The binder, an antibody Fv, covers a surface of a cytoplasmic protein from Pseudomonadota where a strand, a protruding loop and a helix meet. Much of this surface is hydrophobic, with charged side chains around its edges.

Target: MAAQDQMPTMDKNNLYREEVYTDLKVGTIRVLHPVQSDGSPDPSRPTRFVGSAQLLTPEGTVPISFEIEAANLQEAVERYAEAAKKGVEEFARQVAELRRELATSIVAARPEDLQKLGGKPPTGGSGAPGGAGGGGIILP

Starting Fv: VH: QVQLVESGGGLVKPGGSLRLSCVSSGFTFSESLMSWVRQAPGGGLEWVANINNLLGLTYYVDSVKGRFTSSRDNTKNSLFLQLNSLRAEDTGIYYCTRISSEYDNWGQGTLVTVSS VL: DVVLTQSPLSLPVILGQPASISCRSSQSLLDINGNSSLNWFQQRPGQSPRRLIYKVSNRDSGVPERFSGSGSGTDFTLEISRVEAEDVGIYYCMQEDILSITFGQGTKVEIK

Predicted structure:
């Protein structure tokens, strides 16, 4: 297997123009407008809303991201709190599943293999202390 | 200096209610994860609730879910625990806590006694 | 849900001798960094609990060197190398999760 199979490529069919909104207090909402590879609007795909926030844990703060089911920014703002709650619960479930997988691994886990659960290889791949690592992880 | 001071405990009959308070000082309360932990007479420690600073998210041990409600008022550096439908097994000392990898802070506790 | 089981629940000790407390978790506590979120607390008579050890083996500030922790995954141990009179009290293991906290049942340490 050549190293070229591991090179990341951008998916030209999954591009978005992103607008970011914040209340300077709770977090952010990113509005993802689908676009074609030349940047023109892609009306065949829906606009998406992704909330993000900093979750306090005993190990420190962890960034979380979560989809907000909404038709427009006003609805996304109104639904942010409930979506965040579900996102935190899903994040906690994913951590529990990972812990179970690590416990049943046949291969002795190396530190670098354990860090893969933080998601994509990110700037500061171990993230905030005690966090999942890597930013940009979108929660359901 | 960090202080956590609980109050509001007392004697109450089964089915009754109490409201516990915890007033804090010496740290940035609004940026802290806070918890309630209780201890039955002669018994061990039991976590009761977490209240996060994010959106006021709260989580409870199953035995109190639906009966207890925790909240916070960041302008008063205060944490609250509303105890409803109290049962004898809820008797104990209730601690307000701030525990993380960096911090280990406990109040002195407030006694709740649920008895006929 | 994680369950922490301590052994023994009652531990009579002799001044100057070593003592050991075991904590077993129903699920592995290993995280993505190879650490486990297992802590040890001491509650002296009439006092609030205080943390001795965090993340298995790290002593908190001001904790005497005679206290040490070890273990990984599901099995953890707190050791007191030479018991002193002030070590009387109840010892708890504790685990932090994202949404919750779990304590062991406690081990009562008394001088014989």
């Amino acid at each position: 297997m050549a190293a070229q199979d591991q090179m990341p490529t951008m998916d030209k069919n999954n591009l978005y123009r992103e607008e970011v909104y914040t209340d300077l207090k709770v977090g952010t909402i990113r509005v993802l407008h689908p676009v074609q590879s030349d940047g023109s609007p892609d009306p065949s795909r829906p606009t998406r809303f992704v909330g993000s926030a900093q979750l306090l844990t005993p190990e420190g703060t962890v960034p979380i991201s979560f989809e907000i089911e909404a038709a427009n920014l006003q609805e996304a703002v109104e639904r942010y709190a409930e979506a965040a709650k579900k996102g935190v619960e899903e994040f906690a479930r994913q951590v529990a599943e990972l812990r179970r997988e690590l416990a049943t691994s046949i291969v002795a886990a190396r530190p670098e293999d354990l860090q893969k659960l933080g998601g994509k290889p990110p700037t500061g791949g171990s993230g905030a202390p005690g966090g999942a690592g890597g930013g940009g992880i979108i929660l359901p | 200096q960090v202080q956590l001071v609980e109050s509001g405990g007392g004697l109450v009959k089964p089915g009754g209610s109490l409201r516990l308070s915890c007033v804090s000082s010496g740290f940035t309360f609004s940026e802290s994860l806070m918890s309630w932990v209780r201890q039955a007479p002669g018994g061990g420690l039991e976590w009761v609730a977490n209240i996060n600073n994010l959106l006021g998210l709260t989580y409870y041990v199953d035995s109190v879910k639906g009966r207890f409600t925790s909240s916070r008022d960041n302008t008063k550096n205060s944490l609250f625990l509303q105890l409803n439908s109290l049962r004898a097994e809820d008797t104990g000392i209730y601690y307000c806590t701030r525990i993380s990898s960096e911090y280990d802070n406990w109040g002195q506790g407030t006694l709740v006694t649920v008895s006929s | 849900d994680v369950v922490l089981t301590q052994s023994p629940l009652s531990l009579p000790v002799i001044l100057g001798q070593p003592a050991s407390i075991s904590c077993r978790s129903s699920q592995s506590l290993l995280d993505i960094n190879g650490n486990s979120s297992l802590n040890w607390f001491q509650q002296r008579p009439g006092q609030s609990p205080r943390r001795l050890i965090y993340k298995v083996s790290n002593r908190d500030s001001g904790v005497p060197e005679r206290f040490s922790g070890s273990g990984s995954g599901t099995d953890f141990t707190l050791e007191i190398s030479r018991v002193e009179a002030e070590d009387v009290g109840i010892y708890y293991c504790m685990q932090e999760d994202i949404l919750s906290i779990t304590f062991g049942q406690g081990t009562k340490v008394e001088i014989k």

VH CDR-H2 lies against the target's strand at A53–L56 and the helix from Y80 onward. VL CDR-L3 sits farther along that helix, and both chains meet the T57–E59 loop. Binder residues are labelled VH or VL, numbered sequentially along each chain; all others are the target's.

Structures and binding changes here are computed predictions, not measurements. Each variant is compared with the baseline, the best design so far, and its mutations carry forward only if it becomes the new baseline.

## Variant 1: CDR-H3 and CDR-L1

VH S101→R / VL L30→G is predicted to be harmless, with no clear gain. VH S101 only grazes P58 and E59. Arginine hydrogen-bonds to P58, but backbone to backbone, which needs no particular side chain. The VL glycine gives up only faint contact with R99 and L102.

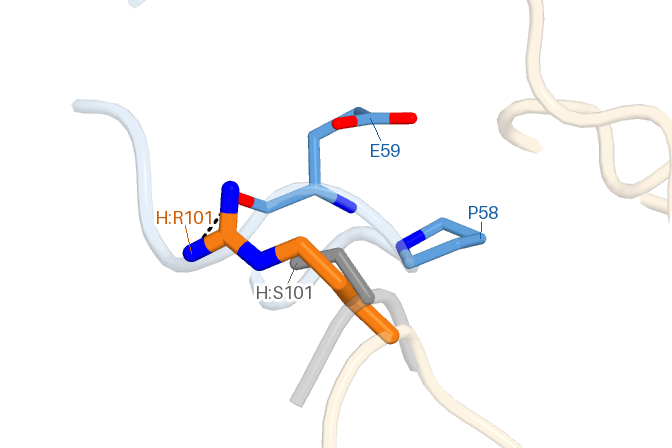
VH S101→R beside P58 and E59, with the old side chain gray, the new one orange and target residues blue. Dashes in these pictures mark polar contacts in a single prediction; some don't hold up in repeat predictions, and the text doesn't count them.

## Variant 2: CDR-L3

VL E96→W / D97→E is a much better predicted binder and becomes the baseline. VL E96 rests on P58 but puts a negative charge near E59. Tryptophan packs against both and hydrogen-bonds to E59, plausibly replacing repulsion with attraction. VL E97 keeps the salt bridge to R99, while VL K55 gains packing with E59 and VL I98 with T57. The contacts point to the tryptophan, though neither mutation is tested alone.

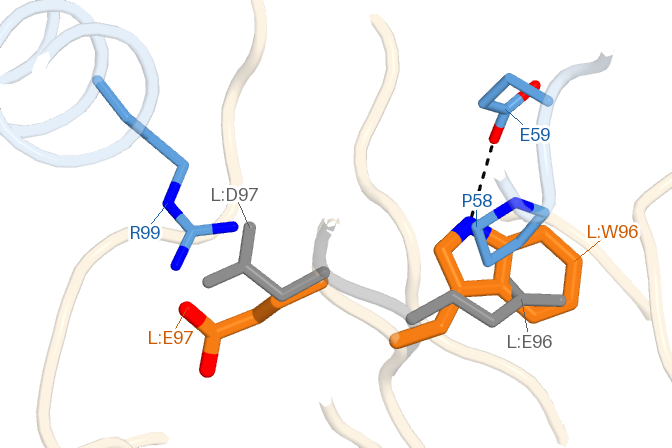
VL E96→W / D97→E with P58, E59 and R99.

## Variant 3: CDR-L1 and CDR-L2

VL S28→Q / K55→R leaves predicted binding about level. Glutamine trades the serine's backbone hydrogen bond with R99 for packing on A103, and VL L30 picks up a bond to R99. Arginine preserves the lysine's salt bridge to E59, so either positive side chain seems to serve.

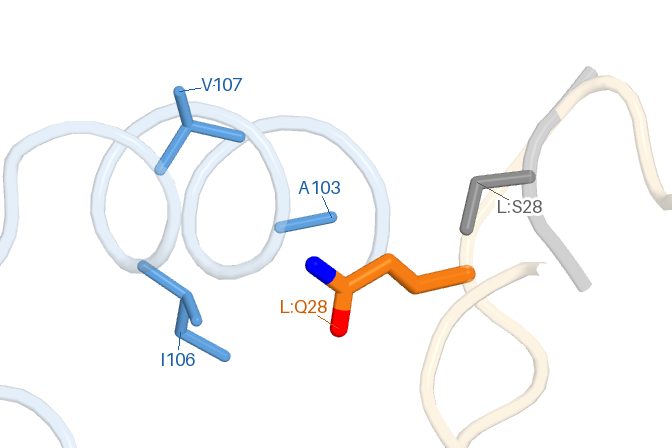
VL S28→Q near A103, I106 and V107.

## Variant 4: CDR-L3

For VL Q95→L / I98→M, the predicted effect is neutral. VL position 95 loses a marginal touch on R99. Methionine retains the isoleucine's contacts with T57, F91, A92 and V95, adding L55 and P140. This patch apparently accepts either hydrophobic shape, and extra contacts need not bring a gain.

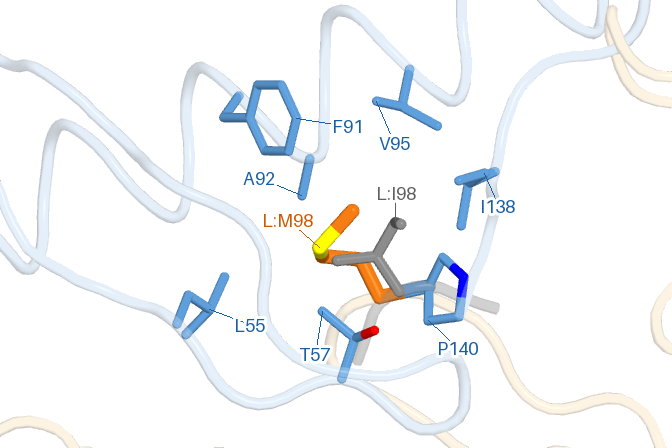
VL I98→M among L55, T57, F91, A92, V95 and P140.

## Variant 5: CDR-H1 and CDR-H2

VH L33→F / Y59→F is predicted to be harmful. VH F33 adds L56 to the leucine's contacts with T57 and P58. Without its hydroxyl, VH residue 59 moves from E89 to K85 and V88. The Fv also shifts, perhaps to accommodate the bulkier residue 33.

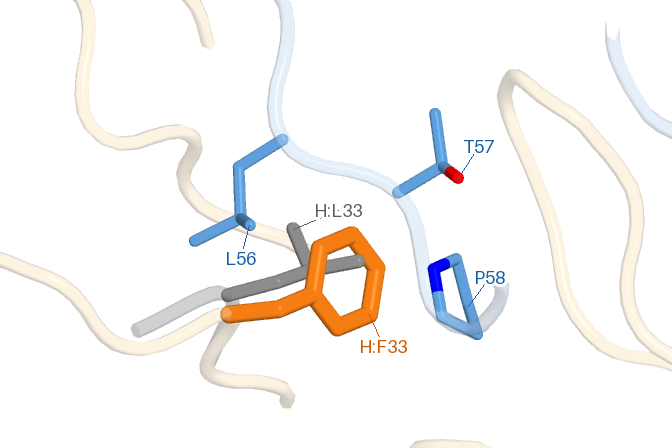
VH L33→F with L56, T57 and P58, the old binder laid onto the new pose.

## Variant 6: CDR-H2 and CDR-L3

VH L55→I / VL L99→K gives a poorer predicted binder. The VH leucine packs against V26 and Y80, whereas isoleucine, branching nearer the backbone, merely brushes its neighbors. The VL lysine keeps A92 and forms a salt bridge with E89, but VL I98 loses V95. The new charge pair seems not to repay the lost packing.

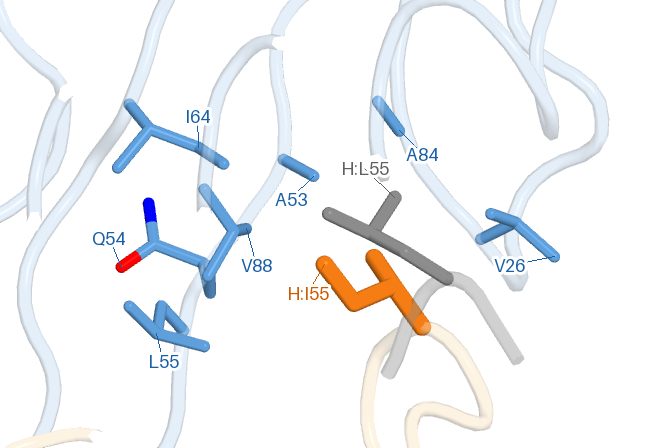
VH L55→I near V26, A53, L55, I64, A84 and V88.

## Variant 7: CDR-H2 and CDR-L1

VH L54→F / VL L30→D is predicted to be helpful and becomes the baseline. VH L54 packs only against A53; phenylalanine reaches A53, L55, Y80, A84 and V88, spanning strand and helix. Filling this hydrophobic pocket probably outweighs VH L33 losing T57. The VL aspartate, like the leucine before it, only skims R99.

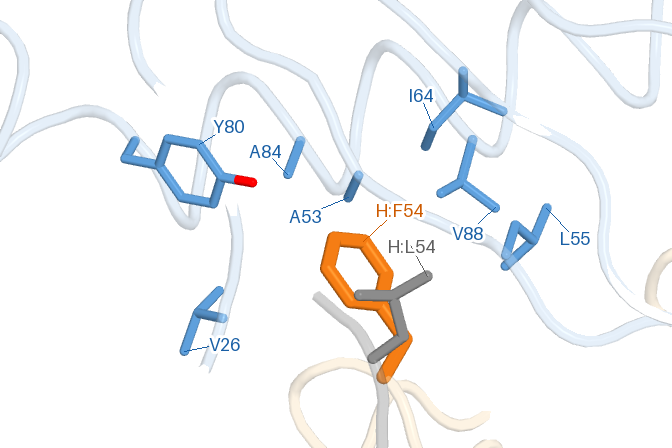
VH L54→F among A53, L55, Y80, A84 and V88.

## Variant 8: CDR-H1 and CDR-H2

The predicted effect of VH S32→Q / L55→F is strongly negative. VH residue 32 hardly reaches L56 in either form. The new phenylalanine exchanges V26 and A81 for A53, F66, Y80 and A84, while the pose shifts and VH F54 loses A84 and V88. The two rings may compete for one pocket.

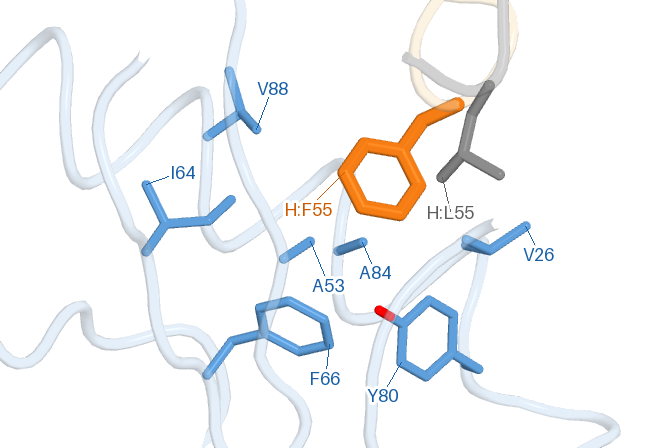
VH L55→F among A53, F66, Y80 and A84.

## Variant 9: CDR-H2 and CDR-L1

VH F54→I / VL N35→F is a far poorer predicted binder. Isoleucine leaves the ring's pocket and packs only against V26. The Fv moves, and VH L55 loses V26 and A81. VL residue 35 has no stable contact before or after, so the emptied pocket is the likelier cause.

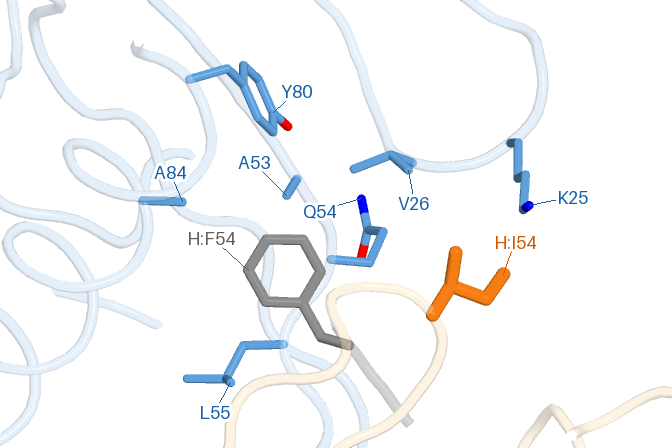
VH F54→I near V26, A53, L55, Y80 and A84.

## Variant 10: CDR-L1

VL D30→L / I32→S makes little predicted difference. The restored leucine grazes R99 and L102, and serine contacts L114 where isoleucine contacts L102. Since reversing the aspartate shows no cost here, VH F54 probably supplies the gain in variant 7.

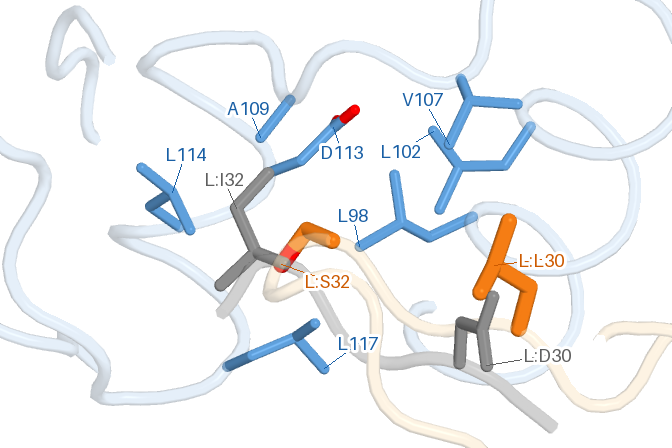
VL D30→L / I32→S near L98, L102, L114 and L117.

## Variant 11: CDR-H2 and CDR-L3

VH L57→V / VL W96→Y is predicted to be very harmful. Valine, shorter than leucine, loses K85 and V88. Tyrosine keeps P58 but neither packs against nor hydrogen-bonds to E59, and the pose shifts. Both substitutions look conservative, yet each removes contacts, and either could explain the drop.

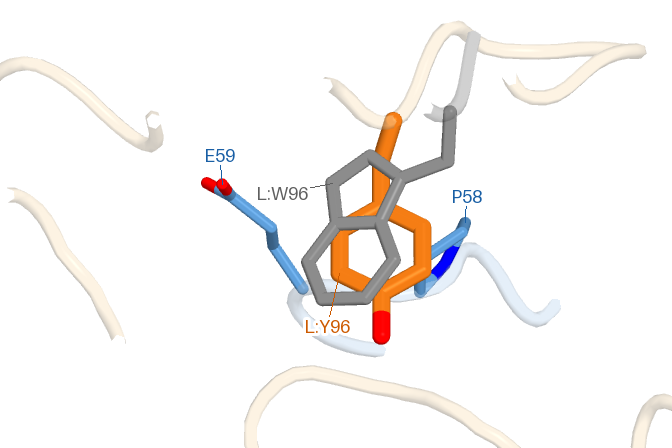
VL W96→Y beside P58 and E59.

## Variant 12: CDR-H3 and CDR-L3

With VH S100→N / VL I98→K, the predicted effect is sharply negative. Asparagine rests on P58 as serine does. Lysine keeps F91 but loses T57, A92 and V95, and in the shifted pose VH F54 loses V88. A charge is probably unwelcome on a patch that accepts isoleucine and methionine.

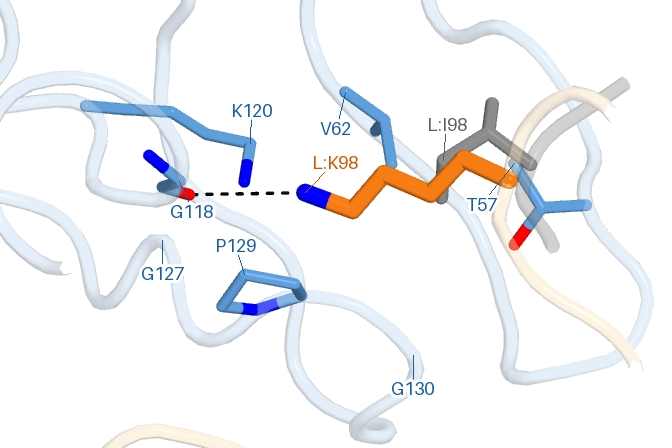
VL I98→K near T57, V62 and K120, the old binder laid onto the new pose.

## Variant 13: CDR-H2 and CDR-L1

VH L55→N / VL I32→V yields a poorer predicted binder. Polar asparagine loses the leucine's packing with V26 and A81, while the VL valine keeps L102 and adds L98. As the Fv shifts, VH F54 loses L55, A84 and V88. The VH leucine may help seat its aromatic neighbor.

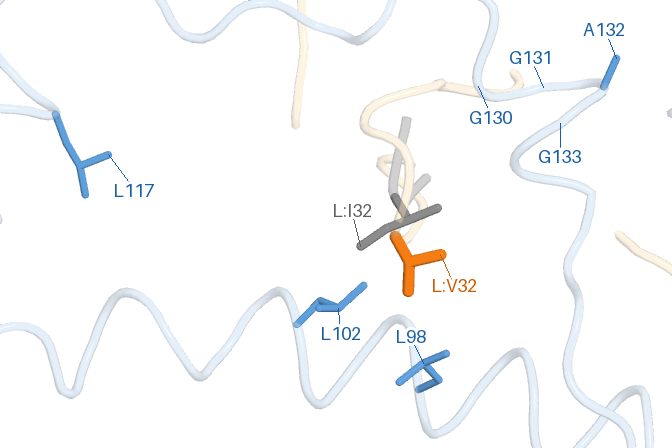
VL I32→V near L98, L102 and L117.

## Variant 14: CDR-H2

VH N53→I / L57→M is predicted to be strongly harmful. Isoleucine still packs against L56, and methionine against K85 and V88. The pose changes, but these preserved contacts do not explain the loss.

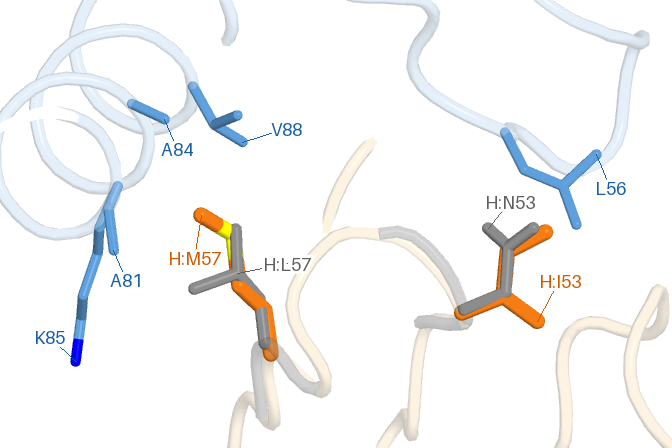
VH N53→I / L57→M with L56, K85 and V88.

## Variant 15: CDR-H2 and CDR-L1

VH Y59→R / VL D31→I makes a much poorer predicted binder. Arginine turns packing against E89 into a salt bridge, and isoleucine removes a negative charge near E59 while making no lasting contact. Both look electrostatically attractive, but the Fv shifts: VH F54 loses V88 and VL I98 loses A92. Disturbed packing may outweigh the better charges.

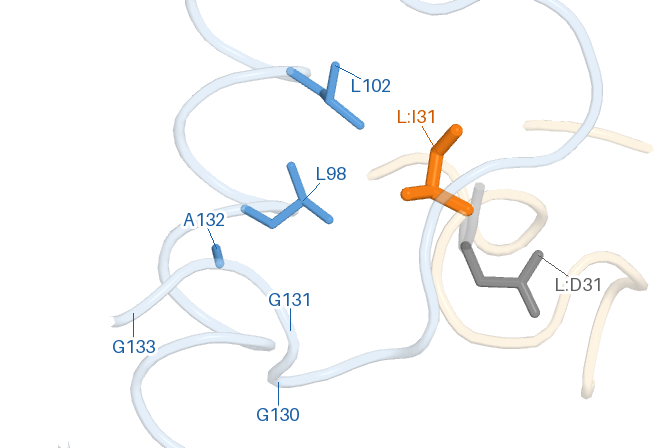
VL D31→I near L98, L102 and G130–G133.

## Variant 16: CDR-L3

VL W96→M / E97→S has a large negative predicted effect. Methionine retains P58 but loses the packing and hydrogen bond with E59, and VL K55 stops packing there too. Serine drops the glutamate's contact with R99, already faint in this baseline. As in variant 11, losing E59 seems costly.

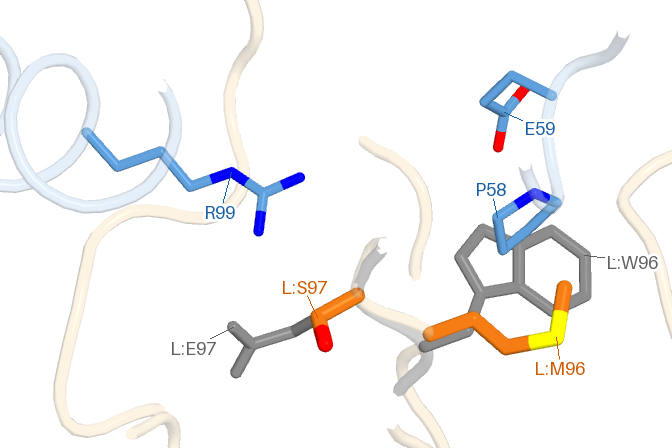
VL W96→M / E97→S with P58, E59 and R99.

## Variant 17: CDR-L1

VL S28→T / N35→S is predicted to be harmless, without improving on the baseline. Threonine turns light touches on R99 and A103 into packing and a backbone hydrogen bond with R99. VL residue 35 still makes no consistent contact. This edge again seems to matter little.

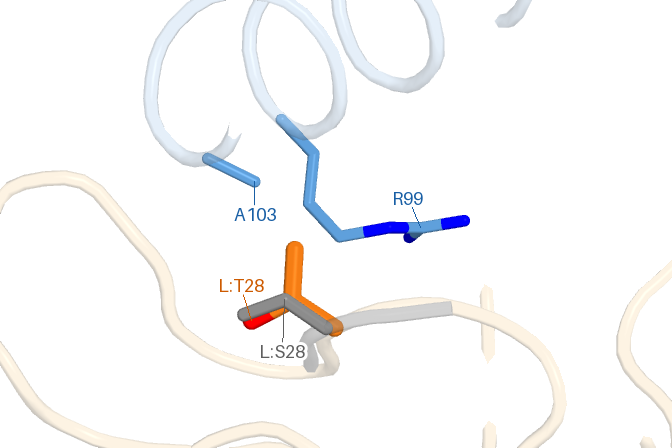
VL S28→T beside R99 and A103.

## What the target wants

The best design is variant 7, a far better predicted binder than the start, with a confidently modelled interface. It carries VH L54→F and VL L30→D / E96→W / D97→E.

Final Fv: VH: QVQLVESGGGLVKPGGSLRLSCVSSGFTFSESLMSWVRQAPGGGLEWVANINNFLGLTYYVDSVKGRFTSSRDNTKNSLFLQLNSLRAEDTGIYYCTRISSEYDNWGQGTLVTVSS VL: DVVLTQSPLSLPVILGQPASISCRSSQSLDDINGNSSLNWFQQRPGQSPRRLIYKVSNRDSGVPERFSGSGSGTDFTLEISRVEAEDVGIYYCMQWEILSITFGQGTKVEIK

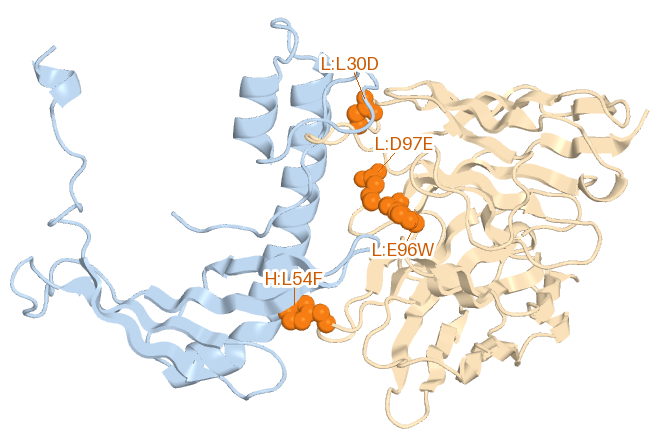
The final complex, target pale blue and binder pale orange, with side chains that differ from the start as orange spheres.

Because mutations come in pairs, individual roles are inferred. The predictions favor three anchors: phenylalanine at VH 54 in the pocket of A53, L55, Y80, A84 and V88; tryptophan at VL 96, covering P58 and hydrogen-bonding to E59; and isoleucine or methionine at VL 98 against F91, A92 and V95. Around them, they favor leucines at VH 55 and 57, while lysine or arginine at VL 55 can pair with E59. VL 28, 30 and 32 tolerate varied side chains.

The predictions argue against shrinking the aromatic anchors, placing a second ring at VH 55, putting a charge at VL 98, or gaining a salt bridge to E89 at the expense of hydrophobic packing.